# Side-chain edits in a nanobody directed at D-alanyl-D-alanine dipeptidase

The site on D-alanyl-D-alanine dipeptidase considered here consists mostly of loops, in which prolines and leucines alternate with polar residues. A binder must cover the nonpolar surface without burying polar groups that lack partners. All structures and binding effects below were computed, and none was tested experimentally.

Target sequence: MPIFTRRVRALAVTLAATAGLAVPMPAQAAPSKAFVALSDVAPSILQDIRYDTRHNFVGRRIDGYRQPLCILTRQAAEGLRKAQAELLRQGYTLKVYDCYRPQRAVDHFVRWAKDLADEKMKAEFYPDVAKDRLFADGYIAEKSGHSRGSTMDLTLVRLPPPFQRPYVPGEPLQACFAPRDQRFPDNTVDMGTGYDCFDPLAHTDNPAITGTARQHRDLLRSTMAAAGFRNLPEEWWHFTLNGEPFPDTYFDFPVSRGSLH

Starting nanobody: QVQLQESGGGLVQAGGSLRLSCAASGSILKHHFVGWYRQAPGKQRELVAVIVGEGTVYADSVKGRFTISRDNAKNTVYLQMDSLRPEDTAVYYCNAQDPITGIKSYWGQGTQVTVSS

The predicted pose of the binder on its target:
């Protein structure tokens, strides 16, 4: 089931090379004062930045992630602060898995999807999807809304947060749609699947999601909606700010505090 | 290395009050989830209250009787315990947890609270 990043041909982004220096590949800097680290705005929001780790559907640190930071447009970060304040009153905290995602990271997913022999994380993240179907079925696309800066992937964690066991590369994998007590023991509340589960069960309104998982998805979506975010129907974790400040720009600066000026 | 130091426990009659303090060796309390937990003999440790920023969570058994608060200048978290009951008798532990990593958890040594009937 698709991660709904539109398939668009990459338009040429003109990269400026600096004259008079040893010429590294240019990196596009964040627009001045437009982007913030979420931890500077809402420090109580937990962060588990999966693409800066090996615990993701590729199984390695993704290009463009230099620090485990959630970077967002200022407007999106303020929206999350509002959602967090409401959730804290109800005994929850948000946990973000991803925020701004550089275009080079999306390009890494594309290269990975074409490497059909690399299925080391299939057992957890896409057990029921043939890897040669990832593009055709919409799970992998050449552009992502995350690269516009006002999209995030997140979940709820009950206060006080349960201990989060670290992922150990090479450990036996458990399917993201297995029963909760058989999945990787992510400290999230039960959402019916793990994060980045390429499966129809991850659709926010999938009727097989009942009970507390249904209640948790509904709580997340309604709280985020009240804070000005829309959910992607195919991904219970994925939200985008209504009225994005950069609705047509796909940025490619690295995830690092050094990118924020 | 971070250390938490609890104080303020003791013996009190039912209906009385105590104020527990949890002082930290550093500035970790400003952003951390800081909570009070208690453990009665033969029971598992249970949540009493948590504070992070201006957010608070209380166990149902203590709502309306206990108040958690924070003094960032003193790097200290308090638990004001009013209308104490014999059922509140336990060792009370302070815990601080880093929201960025979620893995590091710091425990104090505990302070005994005994509520006599």

Numbering is sequential along each chain, with no antibody scheme applied. Edited positions belong to the binder, and the residues they touched belong to the target.

## The three binding loops

The first mutant changed F to V at position 33, in CDR1, where the ring lay against target L46, T93, L159 and P161. Relative to the starting design, this seemed to strongly disfavor complex formation. No reliable pose emerged, perhaps because valine left a gap that its neighbors could not fill.

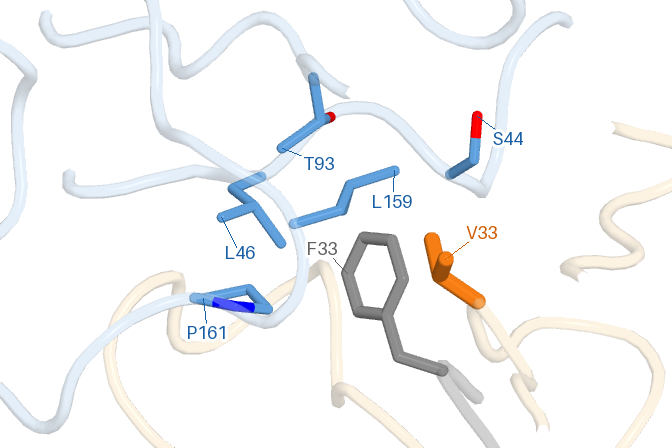
F to V at position 33 near target L46, T93, L159 and P161, with the old side chain gray, the new one orange and target residues blue. The close-ups each come from a single predicted structure, whose polar contacts are dashed; a bond that most other predictions lack is treated as absent in the text.

Three CDR3 edits followed: I to Q at position 100, G to V at 102 and I to T at 103. I100 had grazed target S39 and Q47, I103 had grazed F163 and Q164, and G102 had no stable partner. The predicted verdict was strongly stabilizing, and this mutant became the current lead. Q100 remained peripheral, but V102 met target L46 and D48, and T103 met P166. Binder P99 gained contact with L46 and a backbone hydrogen bond to Q47. The loop probably seated more closely, though no single edit could be credited.

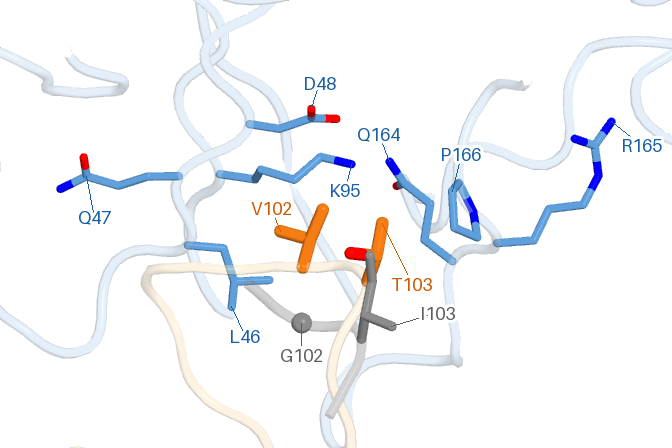
I to T at position 103 and G to V at 102, near target L46, D48 and P166.

The next mutant changed V to I at position 52, V to L at 57 and P to I at 99. Both CDR2 valines touched target L159, V52 also touched S44, and P99 covered P43, S44 and L46. In the model, the binder appeared much worse at binding. It had no dependable pose from which to identify a cause.

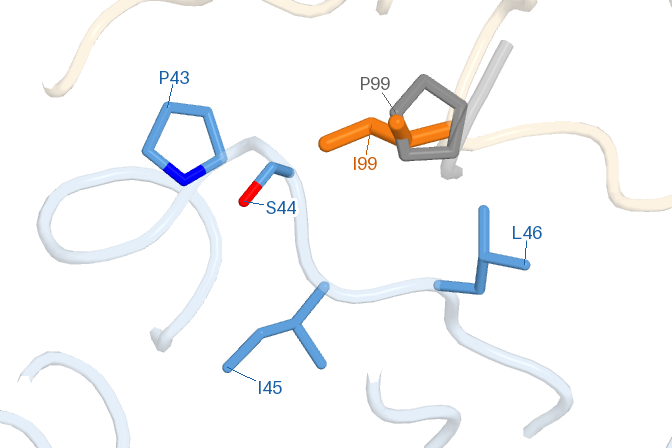
P to I at position 99, near target P43, S44 and L46.

## Position 33 and the contacts around P43 and P166

F to W at position 33 was combined with P to S at 99 and T to S at 103, replacing side chains that rested on target L46 (F33 and P99) and P166 (T103). This mutant was predicted to bind far more weakly than the current lead. W33 and S99 hydrogen-bonded to the backbones of target S44 and P43, respectively, but the pose shifted and binder L47 and V50 left P160. The new bonds apparently could not offset the lost packing.

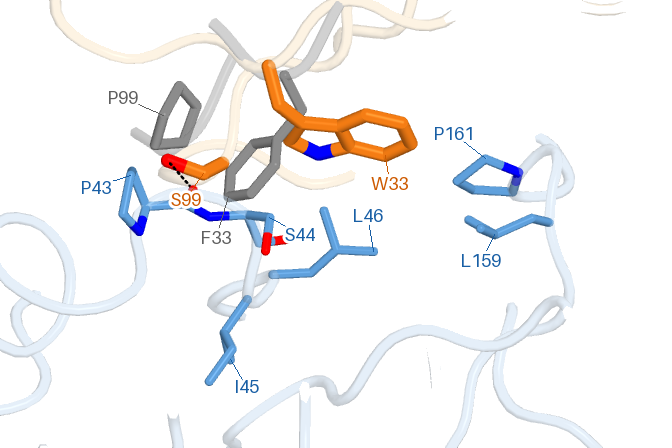
F to W at position 33 and P to S at 99, near target P43, S44 and L46, with the old binder laid onto the new pose.

Another mutant changed F to H at position 33, V to P at 57 and Q to R at 100. F33 spanned target S44, L46, T93, L159 and P161, V57 touched L159, and Q100 brushed S39 and Q47. The edits seemed to strongly disfavor the modeled complex. P57 kept L159 and R100 stayed marginal. H33 bonded to the S44 backbone but lost T93, L159 and P161, while binder Q97 lost its hydrogen bond to P161. A polar ring may have suited this patch poorly.

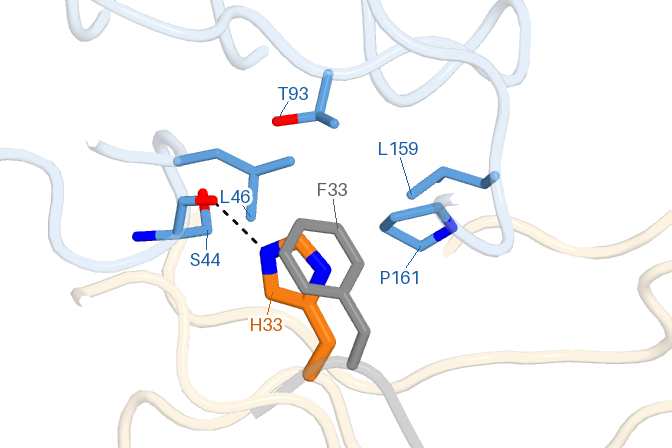
F to H at position 33, near target S44, L46 and P161.

H to R at position 31 replaced a CDR1 ring resting on target P43. The prediction was strongly destabilizing. R31 only skimmed P43, and the pose moved, taking binder F33 away from L46, T93 and P161. The long, charged side chain may have displaced the loop.

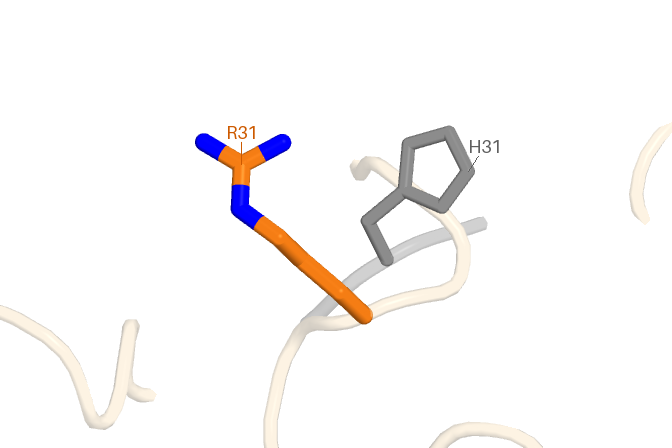
H to R at position 31, with the old binder laid onto the new pose and no target residue close enough to draw.

T to Y at position 103 enlarged the residue lying on target P166. The modeled binder appeared worse at binding. Y103 kept that contact and binder V102 gained Q164, so the contacts did not explain the decline.

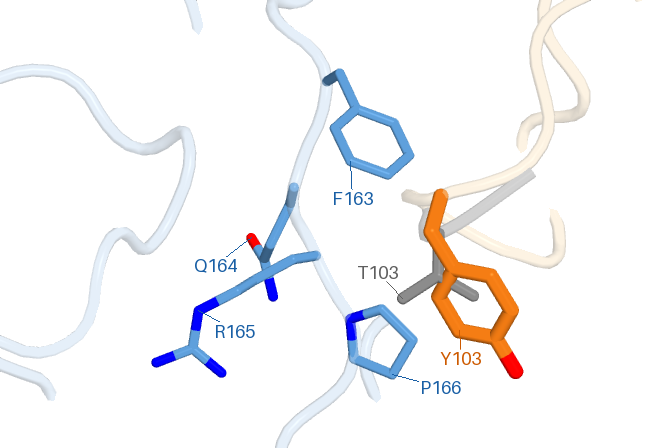
T to Y at position 103, near target Q164, R165 and P166.

## The surface around L159 and P160

F to S at position 33 came with G to L at 55 and Q to I at 100. Unlike the broadly packed F33, G55 only bordered target L88, and Q100 only bordered S39 and Q47. The mutant was expected to bind far more weakly than the current lead. Its placement was uncertain, and serine plausibly offered too little nonpolar surface.

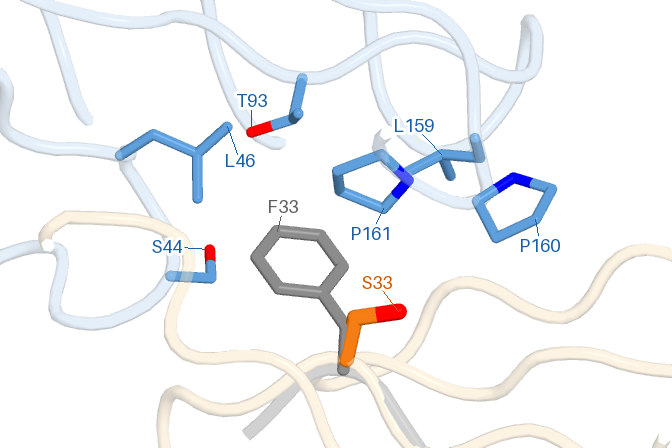
F to S at position 33, near target L46, L159 and P161, with the mutant laid onto the earlier pose.

F to L at position 33, G to L at 55 and V to G at 57 altered two contacts with target L159 and the glycine beside L88. Together they seemed to strongly disfavor the predicted complex. No convincing pose was found. Thinner coverage of L159 or the loss of a flexible glycine could have been responsible.

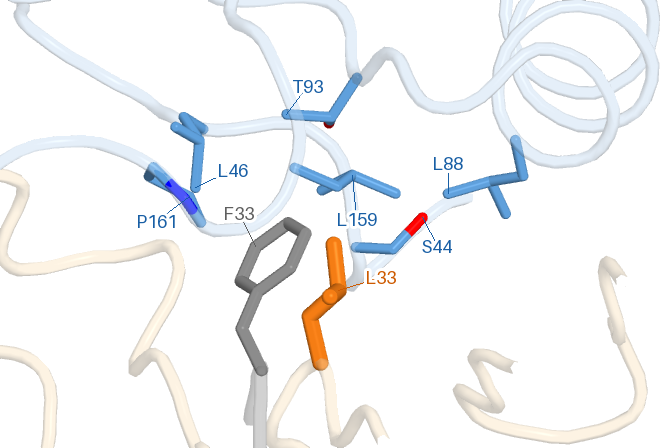
F to L at position 33, near target L46, L159 and P161.

V to K at position 50 changed a CDR2 residue seated on target P160. The computed verdict was strongly destabilizing. The binder found no settled position, probably because a proline ring cannot compensate a buried charge.

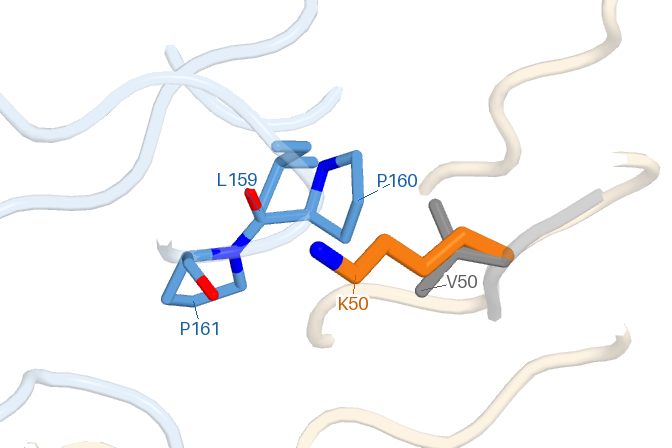
V to K at position 50, near target L159, P160 and P161, with the mutant laid onto the earlier pose.

V to F at position 57 enlarged a side chain touching target L159. In the model, binding appeared much worse. F57 kept L159 and reached G91, and binder E54 bonded to S44. However, binder F33 lost P161, V50 lost P160 and V102 lost D48, suggesting that the ring pried neighboring contacts apart.

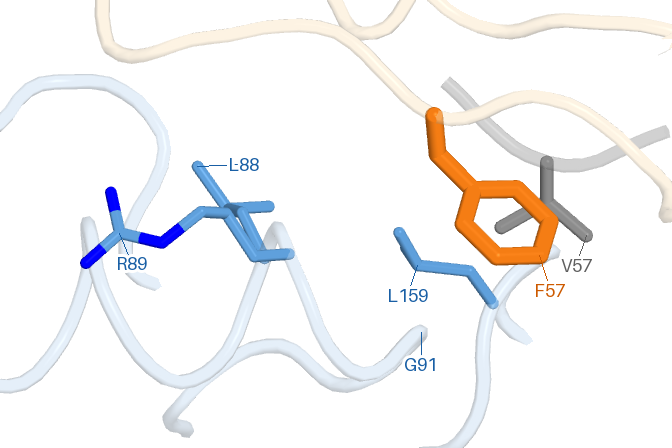
V to F at position 57, near target G91 and L159.

## CDR2 and CDR3 along the P43 to D48 loop

T to N at position 101 altered a residue with no lasting target contact. The mutant was predicted to bind more strongly and became the current lead. N101 merely grazed target Q47, leaving the gain unexplained by contacts.

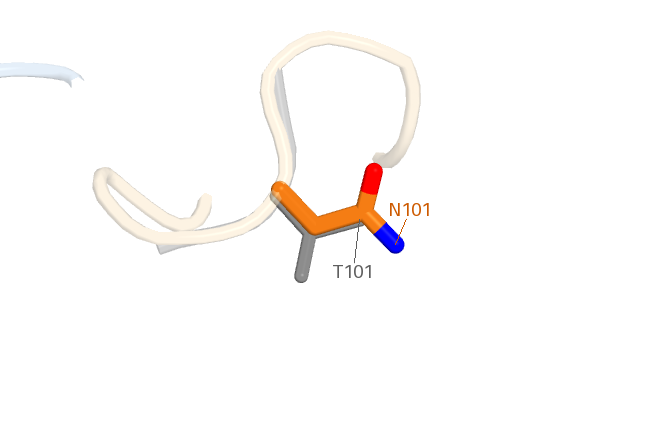
T to N at position 101, with no target residue close enough to draw.

G to V at position 53 added a side chain where CDR2 made no consistent contact. Relative to the current lead, this seemed to disfavor the modeled complex. V53 reached target P43, and binder E54 and Y37 gained contacts, but V50 left P160 and V57 left L159. The branched residue may have distorted the loop.

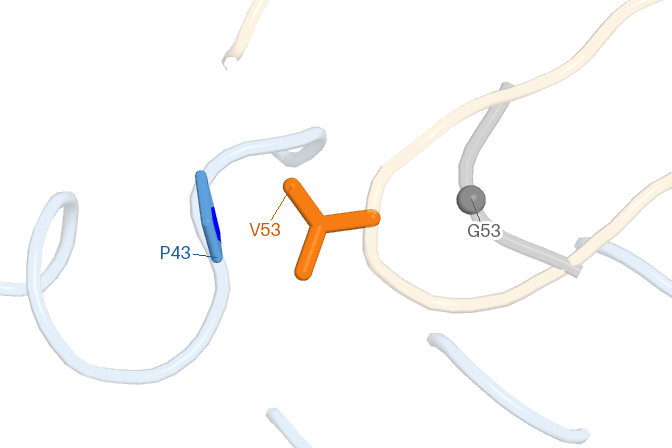
G to V at position 53, near target P43.

The next mutant combined F to V at position 33, V to I at 52 and P to I at 99. F33 had stretched from target S44 to P161, V52 touched S44 and L159, and P99 touched S44 and L46. The predicted verdict was stabilizing, and all three edits entered the current lead. V33 kept only P161, but I52 took over T93, and I99 covered P43, S44 and L46 while retaining the backbone bond to Q47. Binder T103 gained R165, and H31 left P43.

Each edit had previously appeared in a poorly scoring mutant. The isoleucines probably filled space vacated by phenylalanine, although this mutant also carried N101 and kept V57.

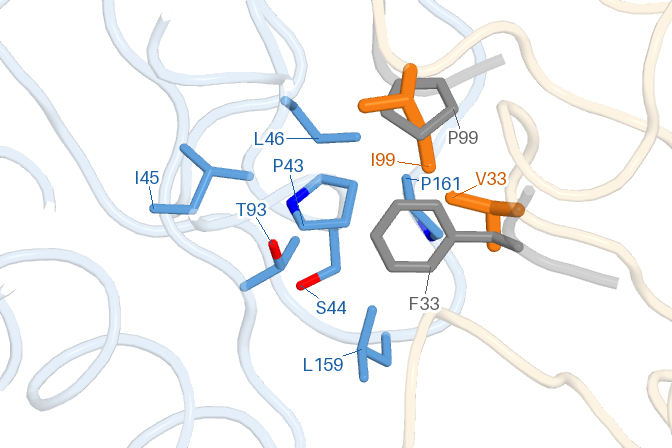
P to I at position 99 and F to V at 33, near target P43, L46, T93 and P161.

I to V at position 52, I to L at 99 and N to F at 101 came next. I52 touched target S44, T93 and L159, I99 touched P43, S44 and L46, and N101 brushed Q47. The modeled binder appeared worse at binding. F101 and binder Q100 reached target P68, but V52 lost T93 and L99 lost P43, consistent with the isoleucines having fitted more closely.

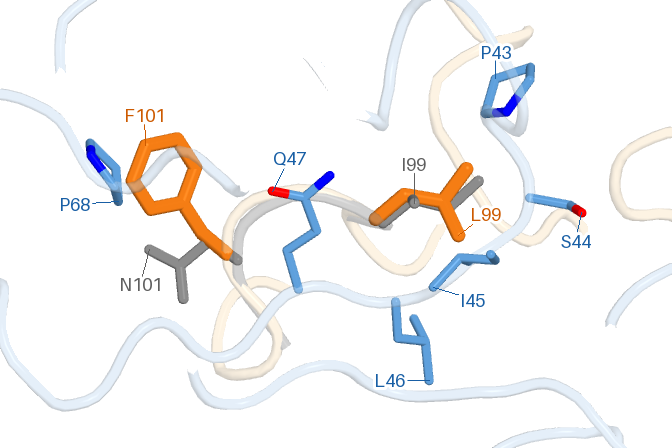
I to L at position 99 and N to F at 101, near target P43, L46 and P68.

V to Q at position 33, I to F at 52 and V to F at 102 replaced residues lying on target P161, on T93 and L159, and on L46, D48 and Q164, respectively. The mutant was predicted to bind far more weakly than the current lead. With no credible pose, crowding by the rings and burial of the amide were both possible causes.

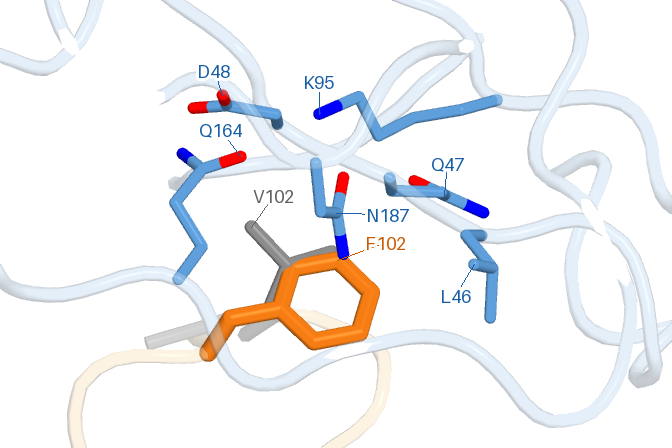
V to F at position 102, near target L46, D48 and Q164.

G to L at position 55, Q to F at 97 and I to E at 99 were made together. G55 bordered target L88, Q97 hydrogen-bonded to the P161 backbone, and I99 lay on P43, S44 and L46. The edits seemed to strongly disfavor the predicted complex. No pose could be trusted, but phenylalanine cannot replace the glutamine's hydrogen bond, and glutamate likely brought charge to a largely nonpolar patch.

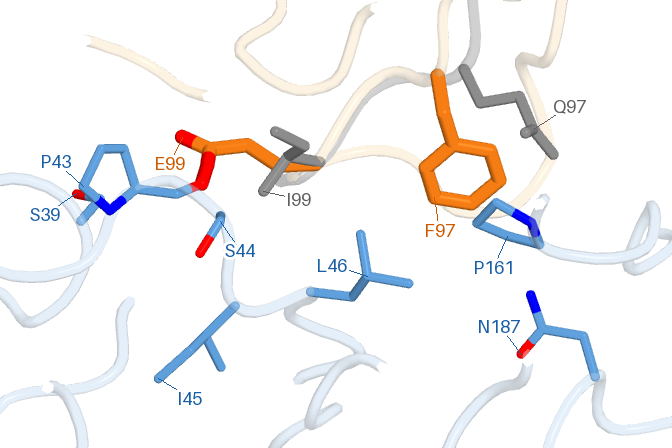
I to E at position 99 and Q to F at 97, near target P43, L46 and P161.

## What the predictions favor

The best design carried V33, I52, I99, Q100, N101, V102 and T103. It had a confidently modeled interface and was predicted to bind far better than the starting nanobody.

Final sequence: QVQLQESGGGLVQAGGSLRLSCAASGSILKHHVVGWYRQAPGKQRELVAVIIGEGTVYADSVKGRFTISRDNAKNTVYLQMDSLRPEDTAVYYCNAQDIQNVTKSYWGQGTQVTVSS

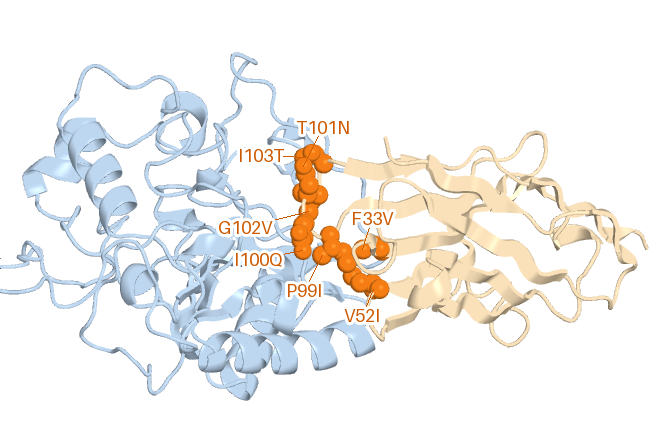
The final complex, with the target pale blue, the binder pale orange and the changed side chains as orange spheres.

The predictions favored compact nonpolar side chains over target L159 to P161, supplied by binder V33, L47, V50, I52 and V57, with Q97 bonding to the P161 backbone. Along the other loop, they favored I99 on target P43, S44 and L46, with its backbone bonded to Q47, and V102 on L46 and D48. Threonine suited position 103 beside target R165 and P166, while positions 100 and 101 accommodated polar amides.

They argued against charge at binder position 31 or 50, aromatic bulk at 57 or 103, and valine at 53. Position 33 was best treated together with its neighbors, since valine there was favored only alongside I52 and I99.